# Substitutions in a minibinder against an Acidobacteriota DUF1905 protein

The starting design is a 93-residue minibinder that the prediction cannot place reliably on its target, a DUF1905 domain-containing protein from Acidobacteriota. All structures and binding changes described here are computed, and none has been measured experimentally.

Target: MRKEFKAKLNGDESRKDASASFTLPFDTRDVFGKAKVPVKVTINGYTWRSTVGNRAGIQYIVVNSDARRGAGVKAGDFVTIALEPDSENREIKIPPPLQKALGAKLSQKLNGLSFTHKKEFIVWYSEAKKEDTRIRRVEKMKQMLSAGKVIS

Starting design: DEFYKFTYRVVKRLVRRGLIDEDFLDRYFVYDTALSFKKENGNLSKRQIMKLMIKEFYGEDDDEEYKEFQKNRDKFFDDIESGDYDDDYFFLR

This is the structural model for those sequences.
């Protein structure tokens, strides 16, 4: 179900690069069946993928810097927004170097975790900038997986 | 600024867990949010301010992932402040 509506982008209008967001004029539980909804957002022909946020009972979507640049918009602008559910599968794959370093048994344990816990481990590994940091993170990860622990 | 760095690490961890969208890790959003909460709550500790900020991000107290997060919230902050495995800086260097 696609929803179109107009909104003013919230944010500090005195700053060219200010963060921007817009509030939803409807409850996603009523329209899309759940509160935390993955969506596709289109403004000025630019489409990106996002998730509906909730702040003090108000549902909103962030218009990140890539989206502001792509849509040619800024805080304070009045825009027409097209919103629709995004049903793409939420899968995250273990990077091959990490899978090799963990071995089959620990890779199976990692694959058996919830999406949230699995993503935490994989992103932690992938964001290491130096090889020695990456090696240390793998060793800690092996200890945690062997003990049945997750990153808290 | 230490408060901004702490805020960035908190948001980054929530994004990594899939608890909030990676759009929240937008540097301008994190910066503006941190300034707003610190300006309104300057007499509170950084953990107290972050607890308020996280409540604002979720807004639904009956969310099971949020409830589990609340049970482990002090350890979450301890891990961030210790820096045991989270050395990354904000992408502005």

Each variant is made from, and compared with, the template, meaning the best design up to that point.

## D to N at position 23

Changing D to N at position 23 is predicted to improve binding. The binder now settles into a defined pose, with this loop residue hydrogen bonding to target S50 and N64. Asparagine keeps the size of aspartate but drops the charge and adds a hydrogen-bond donor, which plausibly suits these neutral polar partners. This variant becomes the template.

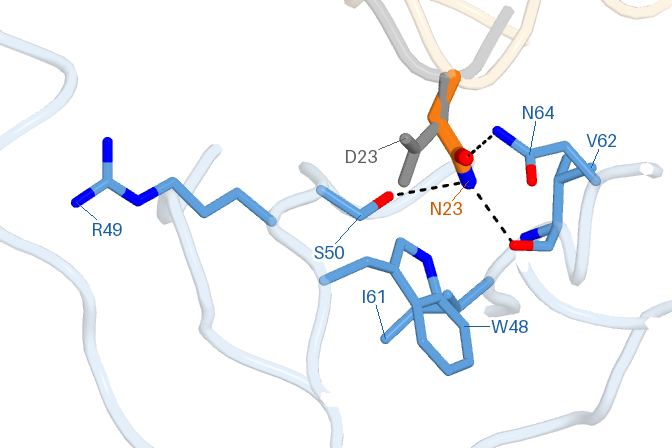
D to N at position 23 near target S50 and N64, with the old side chain gray, the new one orange and target residues blue. The close-ups each come from a single predicted structure, whose polar contacts are dashed; a bond that most other predictions lack is treated as absent in the text.

## F to M at position 29

With F to M at position 29, predicted affinity is lower. In the template, F29 extends from helix 2 to rest against target S19, Y60 and V62, whereas the variant has no dependable placement. Methionine is hydrophobic but flexible, and probably cannot replace a flat ring on this patch. F29 stays.

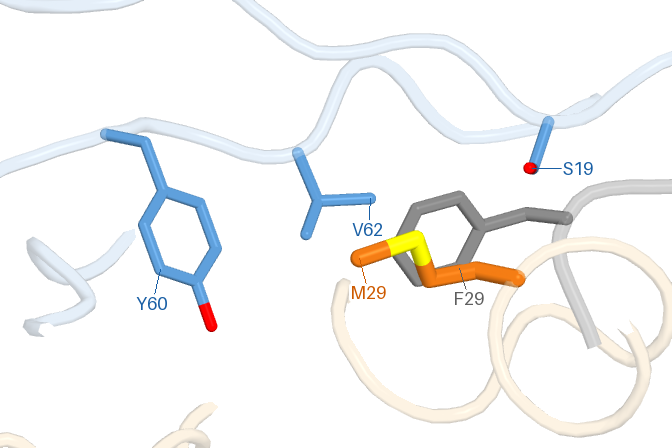
F to M at position 29, with target S19, Y60 and V62.

## G to Y at position 18 and F to V at position 29

Together, G to Y at position 18 and F to V at position 29 are predicted to impair binding severely. The pose again becomes uncertain. Tyrosine adds bulk to a loop that only grazed target F115 and K119, while valine removes the ring lying against target Y60 and V62. Either could be responsible, and neither is kept.

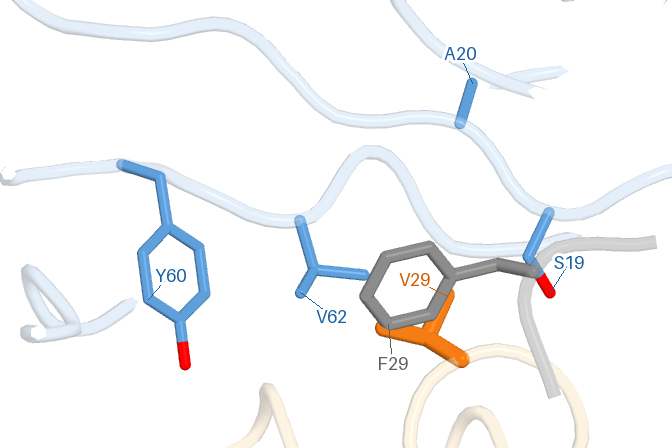
F to V at position 29, with target S19, A20, Y60 and V62.

## N to R at position 23

Replacing N with R at position 23 is computed to be highly unfavorable. The defined pose, with its hydrogen bonds to target S50 and N64, is lost. As both aspartate and the much longer arginine fare worse than asparagine, the site appears to prefer a compact, uncharged polar group. N23 is retained.

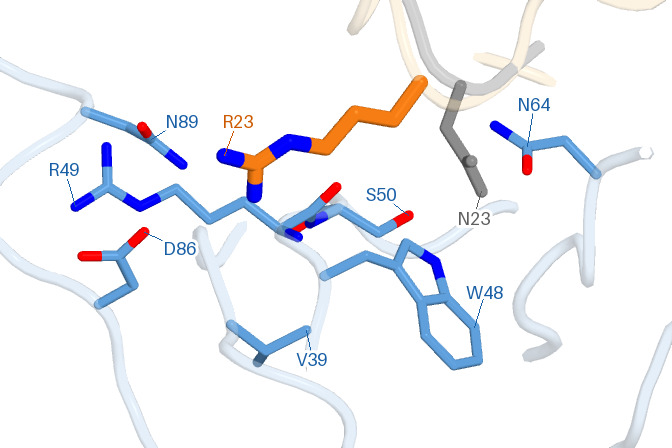
N to R at position 23, with the variant overlaid on the earlier pose near target W48, R49, S50 and N64.

## V to G at position 15 and Y to R at position 58

Predicted affinity falls with V to G at position 15 plus Y to R at position 58. In helix 3, Y58 lay against target K36; arginine hydrogen bonds to that residue through the backbone but brings a like charge close. Position 15 only brushes target K119 either way, although glycine may loosen helix 1, where R13 loses its hydrogen bond to the target S152 backbone. The effects cannot be separated, and the template stands.

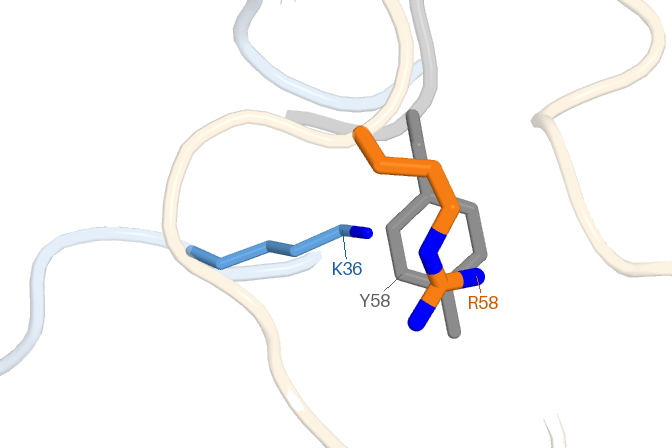
Y to R at position 58, beside target K36.

## F to W at position 37 and E to N at position 56

Combining F to W at position 37 with E to N at position 56 leaves predicted binding about the same. Either ring at position 37, in helix 2, lies against target R55. In helix 3, N56 gives up the glutamate's salt bridge to R55 and hydrogen bonds to target N54 and Y60, but bonds to the target A56 backbone. New polar contacts, from binder D21 to target T51 and binder E65 to target K36, may compensate. The pair is not adopted.

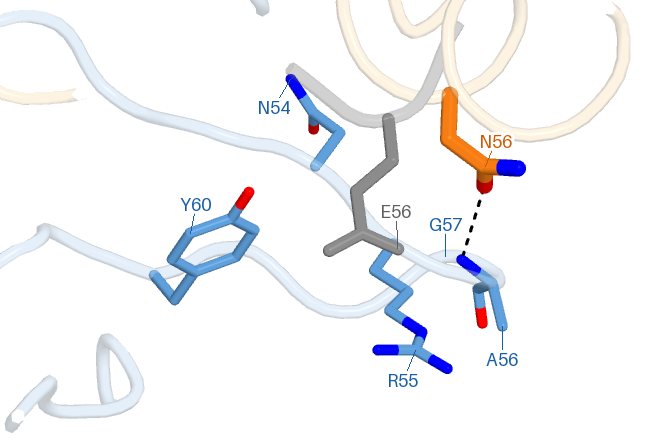
E to N at position 56, with target N54, R55, A56 and Y60.

## D to N at position 32

The substitution of D to N at position 32 is predicted to impair binding. From helix 2, D32 forms a salt bridge with target R15 and a hydrogen bond to target S19, while asparagine makes no lasting contact. The negative charge seems to hold this part of the helix to the target loop, and D32 remains.

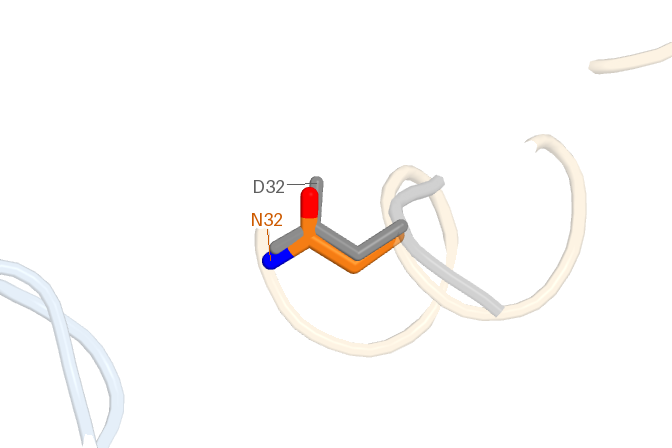
D to N at position 32, with the old binder overlaid on the new pose and no target residue near enough to draw.

## D to H at position 21

Predicted affinity is essentially unchanged by D to H at position 21. Both side chains sit against target S50 and T51 from a binder loop, suggesting that a negative charge is not essential here. The template keeps D21.

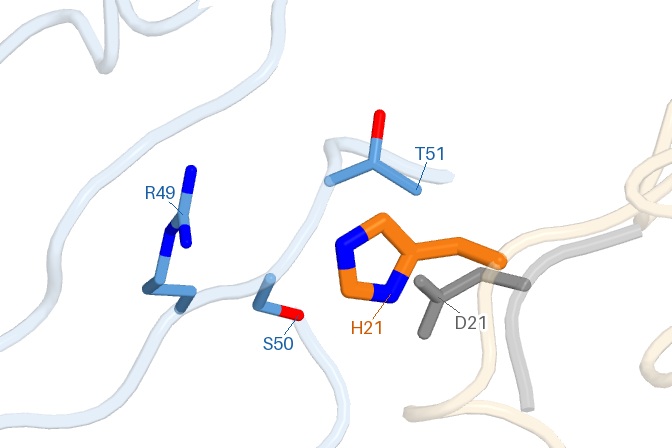
D to H at position 21, with target R49, S50 and T51.

## D to L at position 21 and F to L at position 90

Pairing D to L at position 21 with F to L at position 90 is computed to be unfavorable. The variant cannot be placed with confidence. Leucine may be a poor partner for the hydroxyl groups of target S50 and T51. F90, in helix 5, has no persistent target contact in the template, but could support the binder's fold. Neither substitution is isolated or kept.

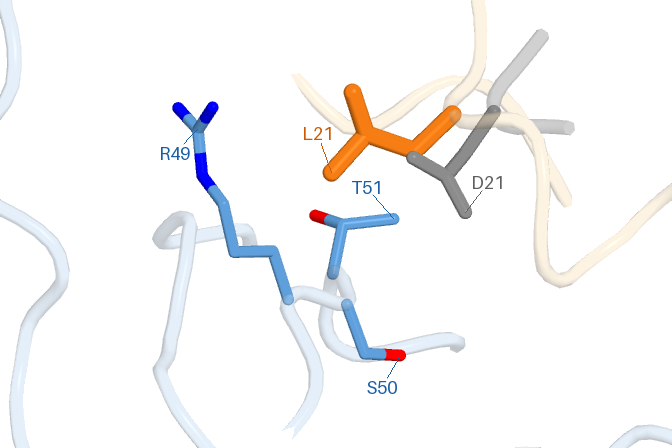
D to L at position 21, with target R49, S50 and T51.

## E to G at position 60

Changing E to G at position 60 lowers predicted affinity. The loop glutamate forms a salt bridge with target R29 and touches target K36; glycine does neither, and binder R13 also loses its salt bridge to target E120. An acidic side chain probably suits this basic region, so E60 stays.

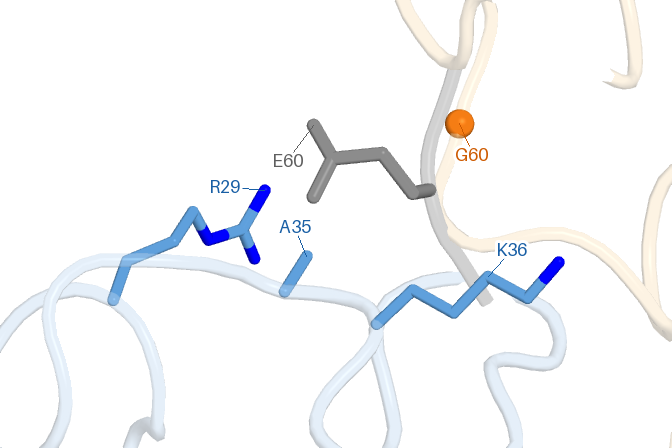
E to G at position 60, with target R29, A35 and K36.

## R to E at position 16

Reversing the charge with R to E at position 16 is predicted to impair binding. The salt bridge from helix 1 to target E127 gives way to a close approach of like charges, and nearby binder R13 loses its bridge to target E120. This acidic target helix appears to need basic partners. R16 is kept.

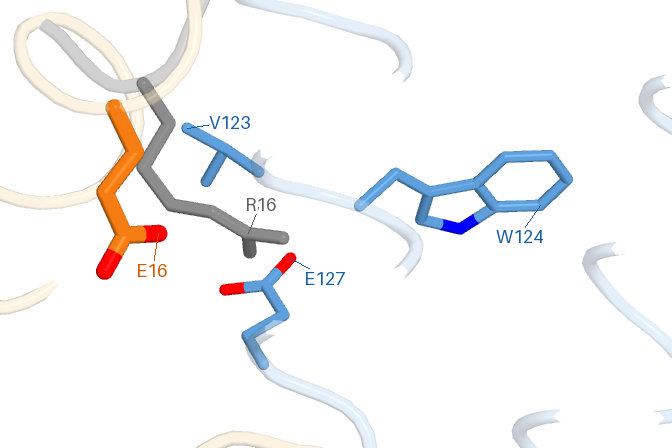
R to E at position 16, with target V123, W124 and E127.

## Y to N at position 28

For Y to N at position 28, predicted affinity is higher. The helix 2 tyrosine lay against target D17 and S19 and hydrogen bonded to D17. Asparagine still touches S19 but bonds to the D17 backbone, so the smaller amide may fit this loop more closely. The variant becomes the template, carrying N23 and N28.

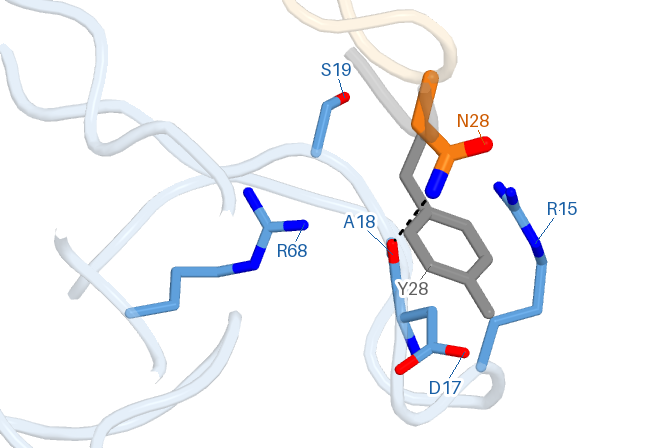
Y to N at position 28, with target R15, D17, A18 and S19.

## D to E at position 21

Lengthening the side chain with D to E at position 21 is computed to be strongly unfavorable. Glutamate reaches a salt bridge with target R90 but leaves target S50, and binder N23 loses its hydrogen bond to target N64. The new ion pair apparently does not repay this disturbance of the loop, and D21 remains.

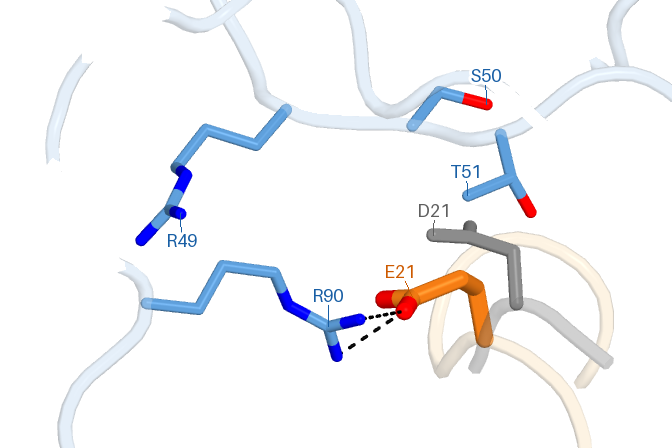
D to E at position 21, with target S50, T51 and R90.

## D to P at position 21

Predicted affinity drops sharply with D to P at position 21. Proline still touches target S50 and T51, but binder N23 again loses its bond to target N64, and binder F24 leaves target G53. Proline's constrained backbone may reshape the loop at its neighbors' expense. The template is unchanged.

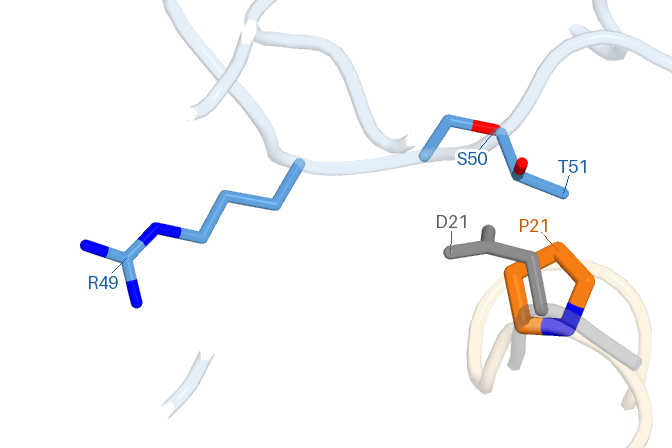
D to P at position 21, with target R49, S50 and T51.

## E to L at position 60

Substituting E to L at position 60 is predicted to impair binding greatly. In the current template, E60 lies against target K36 and hydrogen bonds to its backbone, whereas leucine makes only glancing contact. Farther away, binder F29 parts from target Y60 and binder N23 stops resting against target S50. As with glycine, losing the polar, acidic group seems costly, and E60 is retained.

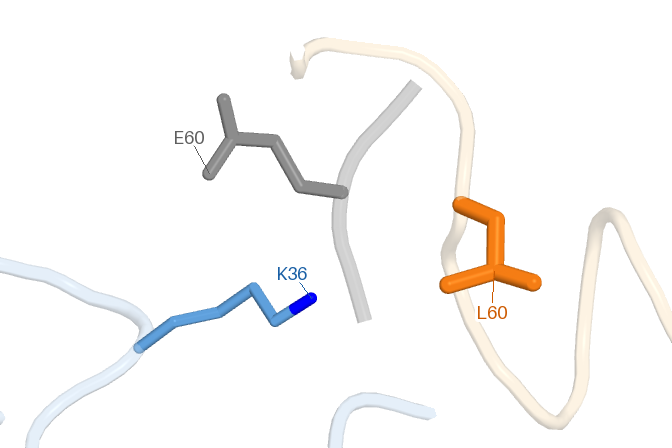
E to L at position 60, with the old binder overlaid on the new pose beside target K36.

## F to Y at position 37 and Y to R at position 58

The combination of F to Y at position 37 and Y to R at position 58 is predicted to improve binding greatly. Y37 lies against target R55 as phenylalanine did, and R58 trades contact with target K36 for a nearby like charge, so these contacts do not explain the gain. The adjoining binder loop may contribute, since D61 now forms a salt bridge with K36 and E60 meets target N54. R58 also appeared in an unfavorable pair, and neither substitution can be credited alone. Both are kept.

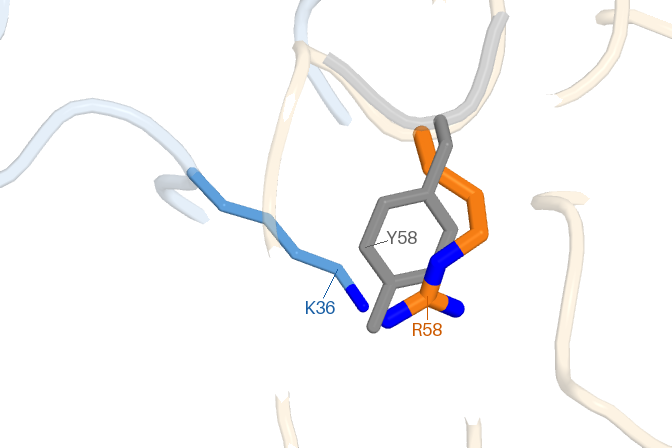
Y to R at position 58, beside target K36.

## The final design

The best design overall carries N23, N28, Y37 and R58. It has a confidently modelled interface and far higher predicted affinity than the start.

Final design: DEFYKFTYRVVKRLVRRGLIDENFLDRNFVYDTALSYKKENGNLSKRQIMKLMIKEFRGEDDDEEYKEFQKNRDKFFDDIESGDYDDDYFFLR

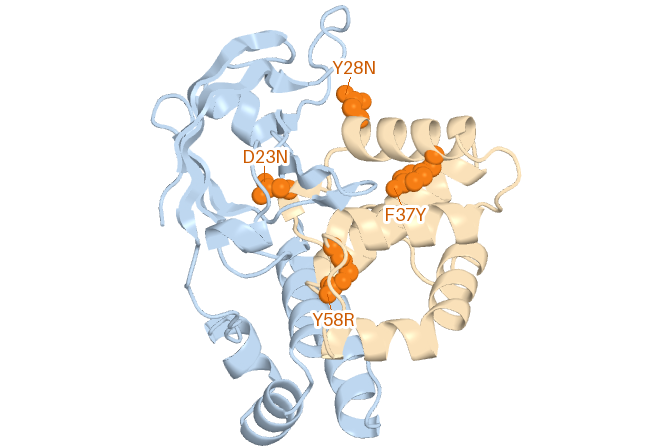
The final complex, with the target pale blue, the binder pale orange and side chains that differ from the start as orange spheres.

## What the target wants from a binder

The predictions favor aromatic contact surrounded by well-matched polar groups. Binder F24 and F29 cover target Y60 and V62. Beside them, small amides are preferred at position 23, for target S50 and N64, and position 28, for the target D17 backbone. Position 21 accepts aspartate or histidine against target S50 and T51.

The modelled charges largely complement the target. Binder R13, R16 and R17 face target E120 and E127, while binder D26 pairs with target R68, D32 with R15, and E65 with R90. Target R55 is met by binder Y37, E40 and E56, and target K36 by D61 and D63 of the binder's acidic loop. Of these positions, only 16 and 32 were tested alone, and R58 is favored only in combination with Y37.

The predictions argue against removing the ring at position 29, placing aspartate or arginine at 23, neutralizing D32, reversing the charge of R16, or replacing E60 with glycine or leucine. They also disfavor glutamate and proline at 21, both of which disturb the neighboring N23.